Researcher: The target is an EVE domain protein from Marine Group I: MAAKTKNHYILVGDRKTWNISLREHVWGFSEKTKGFWTNCQIGDLVAFYVTSPMKKIIGFGIIDQKFENDDLLWTDEKLQKSAIWKYRINLKILHVQNNWRKGISPPKEIILNQGRKKFLLLCFIL

The starting nanobody is: EVQLVESGGGLVQAGGSLRLFCAASGFTVSSYPMAWLRQAPGKRREWVALIFPLGIAFYADSVKDRFTISRDNAKNTVSLQMNSLKPEDTAIYFCARFSGGEFDLWGQGTQVTVSS

Folding the sequences together gives this model.
Amino acid sequence: MAAKTKNHYILVGDRKTWNISLREHVWGFSEKTKGFWTNCQIGDLVAFYVTSPMKKIIGFGIIDQKFENDDLLWTDEKLQKSAIWKYRINLKILHVQNNWRKGISPPKEIILNQGRKKFLLLCFIL
Amino acid sequence: EVQLVESGGGLVQAGGSLRLFCAASGFTVSSYPMAWLRQAPGKRREWVALIFPLGIAFYADSVKDRFTISRDNAKNTVSLQMNSLKPEDTAIYFCARFSGGEFDLWGQGTQVTVSS
């Protein structure tokens, strides 16, 4: 019997980004964060973190599909007329807090490395 | 082999508190997301609380601020502290392990009954 440990990720974005991602059930990675997209697996749990000023984890879900797509989806992509986050995942949303202000403040270790949280997840595996 | 066993259920008055325990054998609880779910009579099983390996915990809206999930790595247990209990918290409570995109291991459940 083989025990298999799945990775667990924190997905980091601002309020506008999360409004779109939760509506469309999609998250995206850039060329700089492609490493996370390459390493993540269908079935992995992900937490949803909203950046300043909110600074709350508002929910979690499961990676349900991985794909590449150049269609412009998020506000910054449409403003720049450029696919910024073309490495994508579908999210099976399991829980989202109704009032985001009542979400979870993440541990200080995660906050100190806030921004793109890919390195915290890689260090977690270590 | 691998097993989850819940305990600590019982009858309690509304407004009271109860602590549930989940003992794991055959695997390490800190290596998996662990959860409590519940099923009330005539209702579907619903998620109550989840704790990630790093200790980040989530709660259903109906129990947030009243319930606390925690983990004791030395005893290889997960617990659920339930405060300010309401009659609608009456249910069979299950401990479960999340792996491979699903809850793949379940205990047999422990009954919690909250009288008004």
């Amino acid at each position: 019997m083989a025990a298999k440990t799945k990775n667990h990720y924190i997905l980091v974005g601002d309020r506008k980004t999360w409004n779109i991602s939760l509506r469309e059930h999609v998250w995206g990675f850039s060329e700089k964060t492609k490493g996370f997209w390459t390493n993540c697996q269908i079935g992995d749990l992900v937490a949803f973190y909203v950046t300043s000023p909110m600074k709350k984890i508002i929910g979690f879900g499961i990676i349900d599909q991985k794909f590449e797509n150049d269609d412009l989806l998020w506000t910054d992509e449409k403003l720049q007329k450029s696919a910024i986050w073309k490495y994508r995942i579908n999210l099976k949303i399991l829980h989202v807090q109704n009032n985001w202000r009542k979400g979870i403040s993440p541990p200080k270790e995660i906050i100190l490395n806030q921004g793109r949280k890919k390195f915290l997840l890689l260090c977690f595996i270590l | 082999e691998v097993q989850l066993v819940e305990s600590g259920g019982g009858l309690v008055q509304a407004g009271g508190s109860l602590r549930l325990f989940c003992a794991a054998s055959g695997f390490t609880v800190s290596s998996y997301p662990m959860a409590w779910l519940r099923q009330a009579p005539g209702k579907r099983r619903e998620w109550v609380a989840l704790i990630f390996p790093l200790g980040i915990a989530f709660y259903a809206d109906s129990v947030k601020d009243r319930f606390t999930i925690s983990r004791d790595n030395a005893k290889n247990t997960v617990s659920l502290q339930m405060n300010s209990l309401k009659p609608e918290d009456t249910a069979i409570y299950f401990c479960a392990r999340f792996s491979g995109g699903e809850f793949d291991l379940w205990g047999q459940g422990t009954q919690v009954t909250v009288s008004s």

Modeller: Every structure and every effect on binding described here comes from computation, not experiment.

Researcher: In the first step, which direction does binding move with the binder edits L50M+F52Y+A57T+F98Q?

Modeller: Sharply downward, by prediction, so the start remains the reference, our best design so far. There, binder L50 rests on target F60, F52 on target H8 and L45, and F98 on target L45 and I62. The variant cannot be placed reliably. A polar glutamine may suit that last, hydrophobic pair poorly, but no edit is isolated.

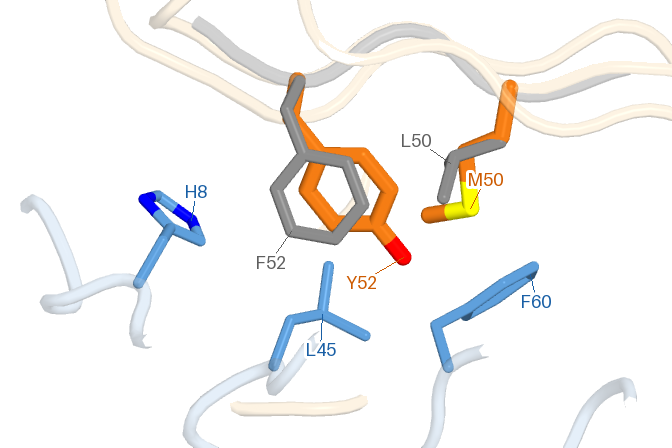
F52Y and L50M laid onto the earlier design's pose near target H8, L45 and F60, with old side chains gray, new ones orange and target residues blue. The close-ups each come from a single predicted structure, whose polar contacts are dashed; a bond that most other predictions lack is treated as absent in the text.

Researcher: Compared with the reference, does F52W+I56L+S99G+G100R improve binding?

Modeller: Yes, predicted binding improves, and all four edits carry forward. The binder's larger W52 keeps target H8 and L45 and adds V46 and A47, while L56 retains target I57 and P107. Binder positions 99 and 100 now engage: the G99 backbone hydrogen-bonds to target K6, and R100 hydrogen-bonds to target Q41 and pairs its charge with D44. Binder L54 also gains target I110. Any of these could contribute.

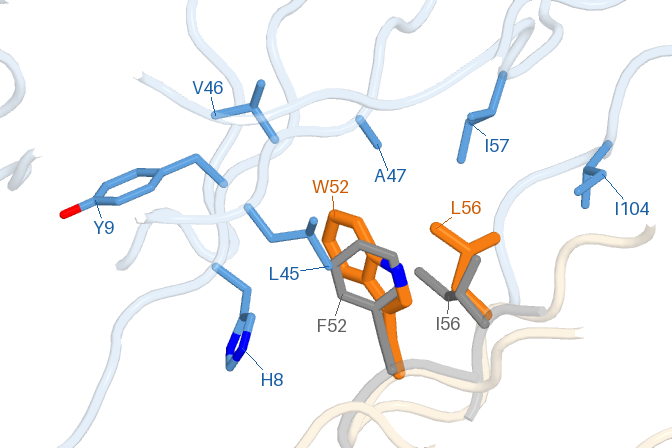
F52W and I56L beside target H8, L45, V46, A47 and I57.

Researcher: Assess whether L50G+L54S damages binding.

Modeller: It does; modelled binding suffers badly, and the reference stands. Binder L50 had covered target F60, and L54 target I110. No trustworthy pose emerges, but replacing both leucines with tiny residues plausibly strips away hydrophobic contact.

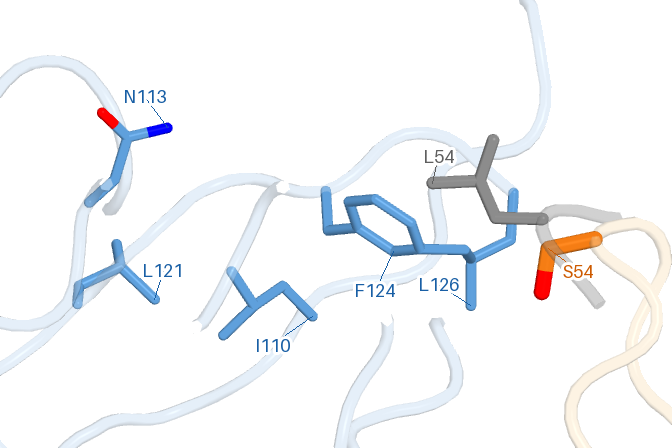
L54S near target I110, F124 and L126.

Researcher: Is binding enhanced by P33T?

Modeller: Yes, enhanced in the prediction, and T33 joins the reference. The proline simply lay against target H8 and L45. Threonine keeps the L45 contact and hydrogen-bonds to H8. This edit stands alone, so the gain is its own, probably because a hydroxyl and a methyl suit neighbouring histidine and leucine.

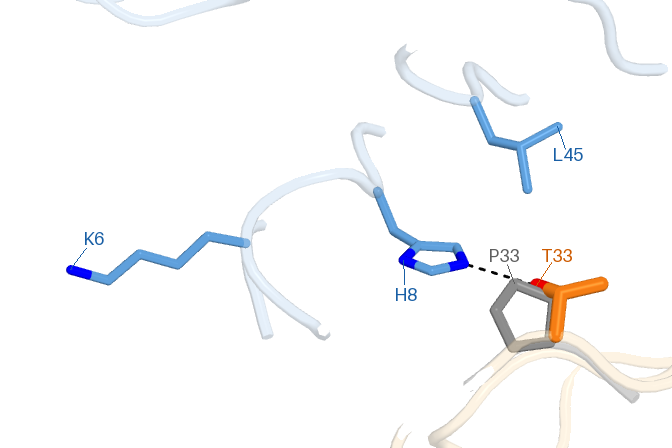
P33T beside target K6, H8 and L45.

Researcher: Would M34I+P53T+L54G+A57T be expected to raise or lower binding?

Modeller: Lower it, most likely, so these edits are dropped. In the reference, binder L54 lies against target I110, F124 and L126; glycine loses them all. Binder T53 keeps target H8 but loses L126. Contacts at binder 34 and 57 stay absent or marginal, which points to lost CDR2 packing as the likely cause.

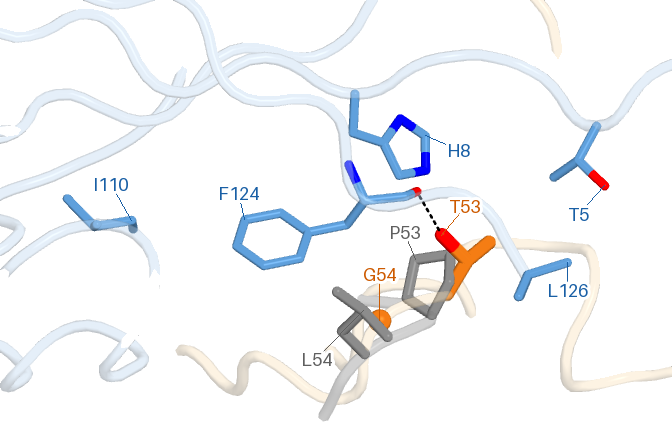
P53T and L54G near target H8, I110, F124 and L126.

Researcher: Which way does binding move with Y32N+P53I+Y59F+G101N?

Modeller: Steeply downward in the model, leaving the reference unchanged. Binder I53 loses target L126, and N32 gives up a faint touch on target K4. Binder F59 still grazes target H95, and N101 preserves the backbone hydrogen bond to target G43. These modest changes don't explain so large a fall.

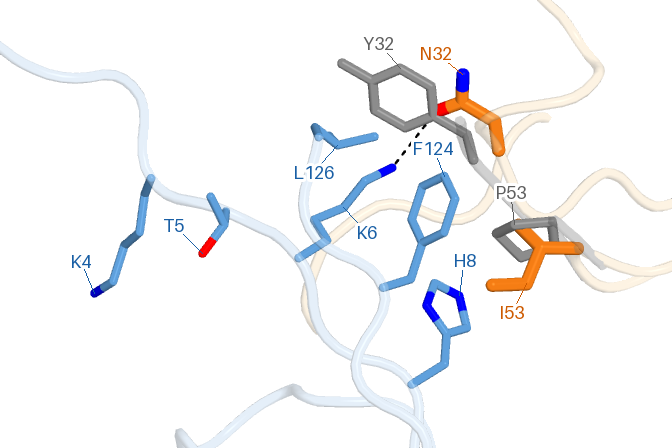
P53I and Y32N near target K4, H8 and L126.

Researcher: Does the T33I+L56I version bind better than the reference?

Modeller: No, computed binding declines greatly, and neither edit is kept. Binder I33 touches target H8 and L45 but has no hydroxyl for the hydrogen bond. Binder I56 meets target I57, I104 and P107, just as leucine does. The lost bond is the clearer suspect, though the different branching at 56 may also matter.

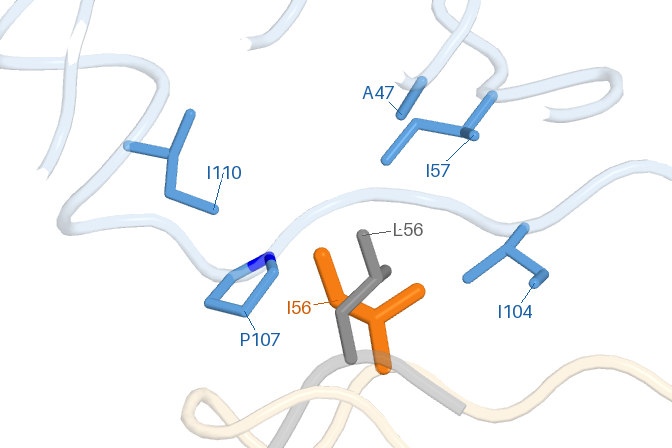
L56I beside target I57, I104 and P107.

Researcher: Does T33S+L54P damage binding?

Modeller: It does; predicted binding suffers, and the reference holds. Binder S33 keeps the hydrogen bond to target H8 but, lacking threonine's methyl, loses L45. Binder P54 retains target I110 without reaching F124 or L126. Both edits shed hydrophobic contact, so either could be responsible.

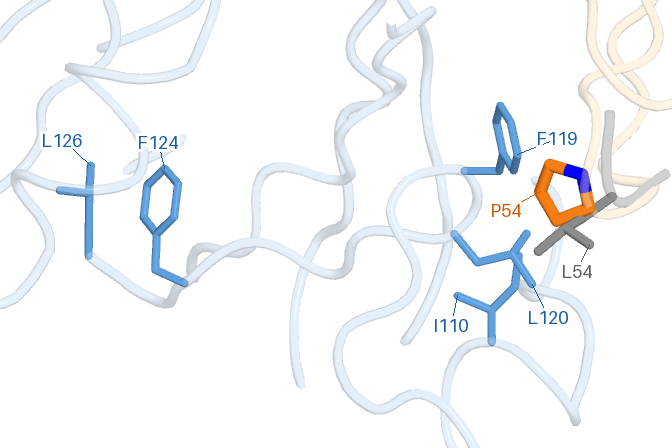
L54P near target I110, F124 and L126.

Researcher: Is binding enhanced by Y32F+F98V?

Modeller: No, diminished in the prediction, so both are set aside. Binder F32 gains target A3 and K6, but V98 only brushes target K6 and L45, where the phenylalanine sat against L45 and I62. Binder W47 also loses target H95. Valine seems too short to replace the ring.

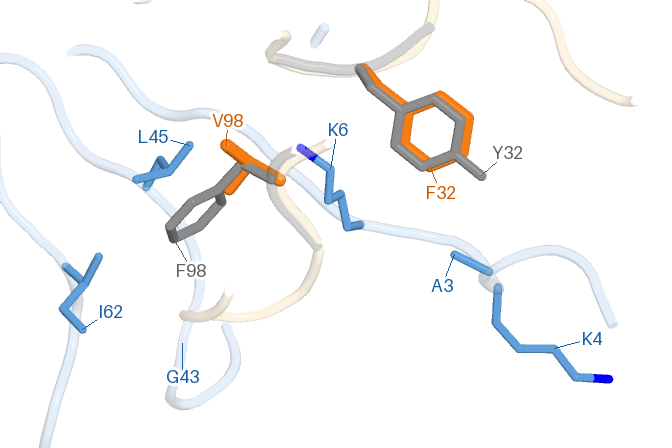
F98V and Y32F near target A3, K6, L45 and I62.

Researcher: Relative to the reference, should S30V+W52M+P53I+L56P raise or lower binding?

Modeller: It is expected to lower it a great deal, and nothing carries forward. Binder M52 holds target L45 and A47 but loses H8 and V46, and P56 loses target I104. Binder I53 keeps the proline's partners this time, while V30 makes no lasting contact. Methionine probably cannot match tryptophan's broad face, although proline at 56 could also strain the loop.

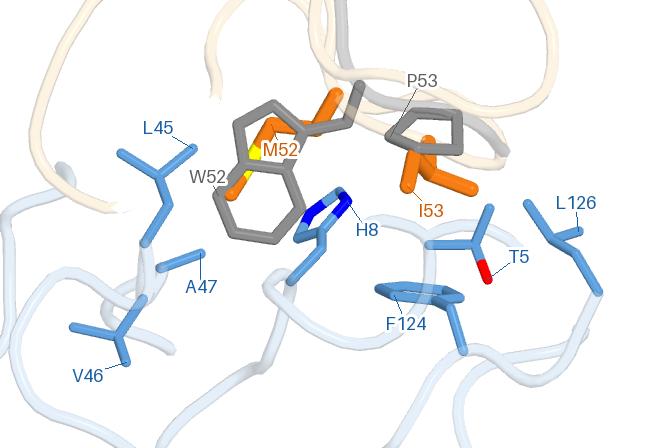
W52M and P53I beside target H8, L45, V46, A47 and L126.

Researcher: Which direction does binding take with F58N?

Modeller: Far downward, as modelled, so F58 stays. That binder ring lies against target I57, F60 and I104; asparagine reaches only the latter two. This single edit shows how sensitive the position is, presumably because a small amide covers a hydrophobic patch poorly and is costly to pull out of water.

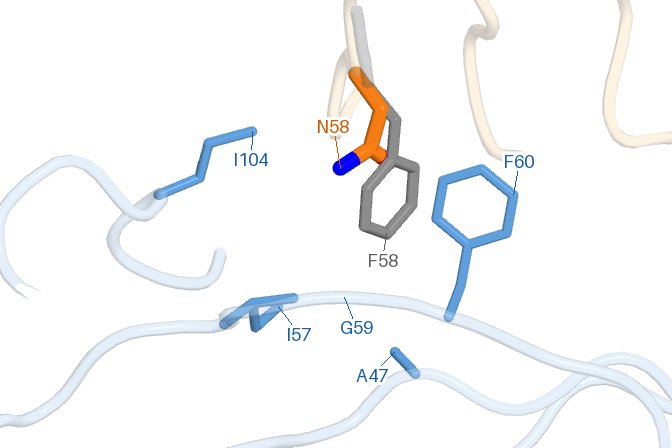
F58N beside target I57, F60 and I104.

Researcher: Against the reference, does W52Q+F58W improve binding?

Modeller: No, predicted binding declines steeply, and the pair is discarded. Binder W58 keeps the old partners and adds target I58, G59 and H95, but Q52 retains only target H8, abandoning L45, V46 and A47. The loss at 52 may outweigh any gain, or W58 may itself be too bulky; this step cannot separate them.

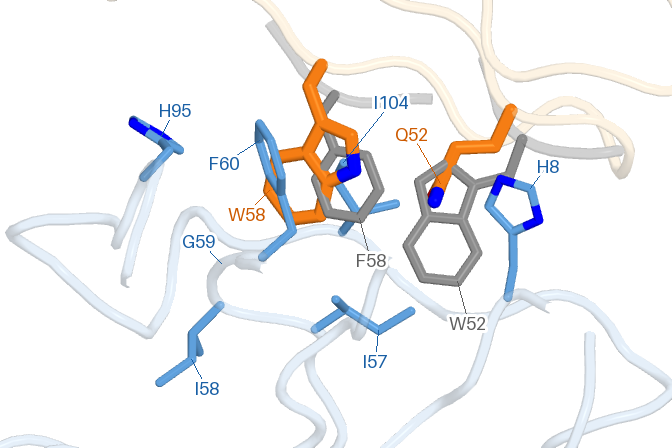
F58W and W52Q near target H8, I57, F60, H95 and I104.

Researcher: Assess whether S31T+M34I+W52M+R100N harms binding.

Modeller: It does; computed binding suffers heavily, and the reference remains. Binder M52 touches target L45 and F60 but loses H8, V46 and A47. Binder N100 forfeits all of arginine's contacts, including the salt bridge to target D44. Binder T31 merely skims target H8 and I34 stays uninvolved, so 52 and 100 are the likelier causes.

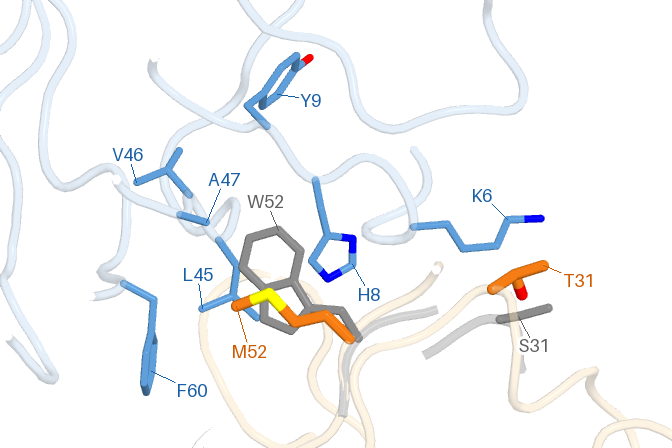
W52M and S31T near target H8, L45, V46, A47 and F60.

Researcher: Is binding enhanced by A57I+R100Q?

Modeller: Yes, the prediction is enhanced, and this becomes the reference. Binder Q100 trades the salt bridge to target D44 and the bond to Q41 for hydrogen bonds to D44 and the I42 backbone, while staying against G43. A charge therefore looks unnecessary, and glutamine may reach where the shorter asparagine cannot. Binder I57, like the alanine, hardly meets target I104, though it may share the credit.

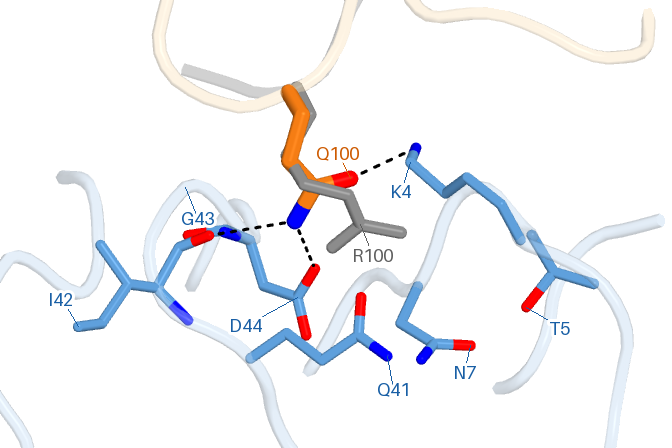
R100Q beside target Q41, I42, G43 and D44.

Researcher: Would S31T+G55N be expected to raise or lower binding?

Modeller: Raise it, most likely, and both edits are kept. Where glycine had no stable partner, binder N55 lies against target E109 and hydrogen-bonds to it. Binder T31 just grazes target T5. Elsewhere in the binder, W52 gains target F60, L54 target E109, and L56 target P107. The new bond is a plausible cause, perhaps with a resettling of CDR2, but neither edit is tested alone.

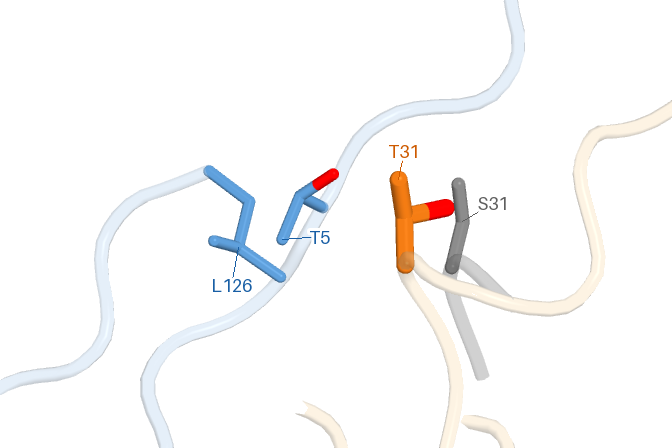
S31T near target T5 and L126.

Researcher: Which design is best overall?

Modeller: That last one, which is predicted to bind far better than the start and has a confidently modelled interface. It carries S31T+P33T+F52W+G55N+I56L+A57I+S99G+G100Q.

Its sequence is: EVQLVESGGGLVQAGGSLRLFCAASGFTVSTYTMAWLRQAPGKRREWVALIWPLNLIFYADSVKDRFTISRDNAKNTVSLQMNSLKPEDTAIYFCARFGQGEFDLWGQGTQVTVSS

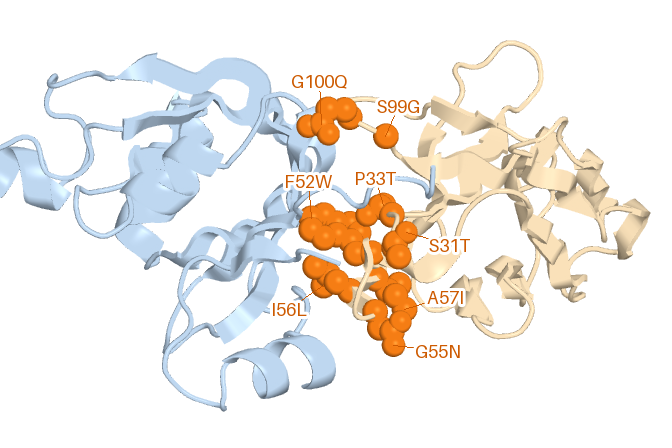
The final complex, with the target pale blue, the binder pale orange and side chains that differ from the start as orange spheres.

Researcher: What does this target want from a binder?

Modeller: The predictions favor a hydrophobic core built mainly on CDR2. Binder W52 spreads across target H8, L45, V46, A47 and F60; binder F58 covers target I57, G59, F60 and I104; and binder F98, from CDR3, covers target L45 and I62. Binder W47 and L50 add to the contact with target F60, while leucines at binder 54 and 56 reach target I110.

Around that core, they favor well-placed hydrogen bonds: binder T33 to target H8, N55 to target E109, and Q100 to target I42 and D44. The backbones of binder G99 and G101 bond to target K6 and G43, and binder K64 to the backbone of target K102.

They argue against smaller or polar replacements at binder 50, 52, 54, 58 and 98, against replacing P53, against shortening Q100, and against losing either the hydroxyl or the methyl of T33. Only P33T and F58N are tested alone, so the other preferences are inferred from combined edits and modelled contacts.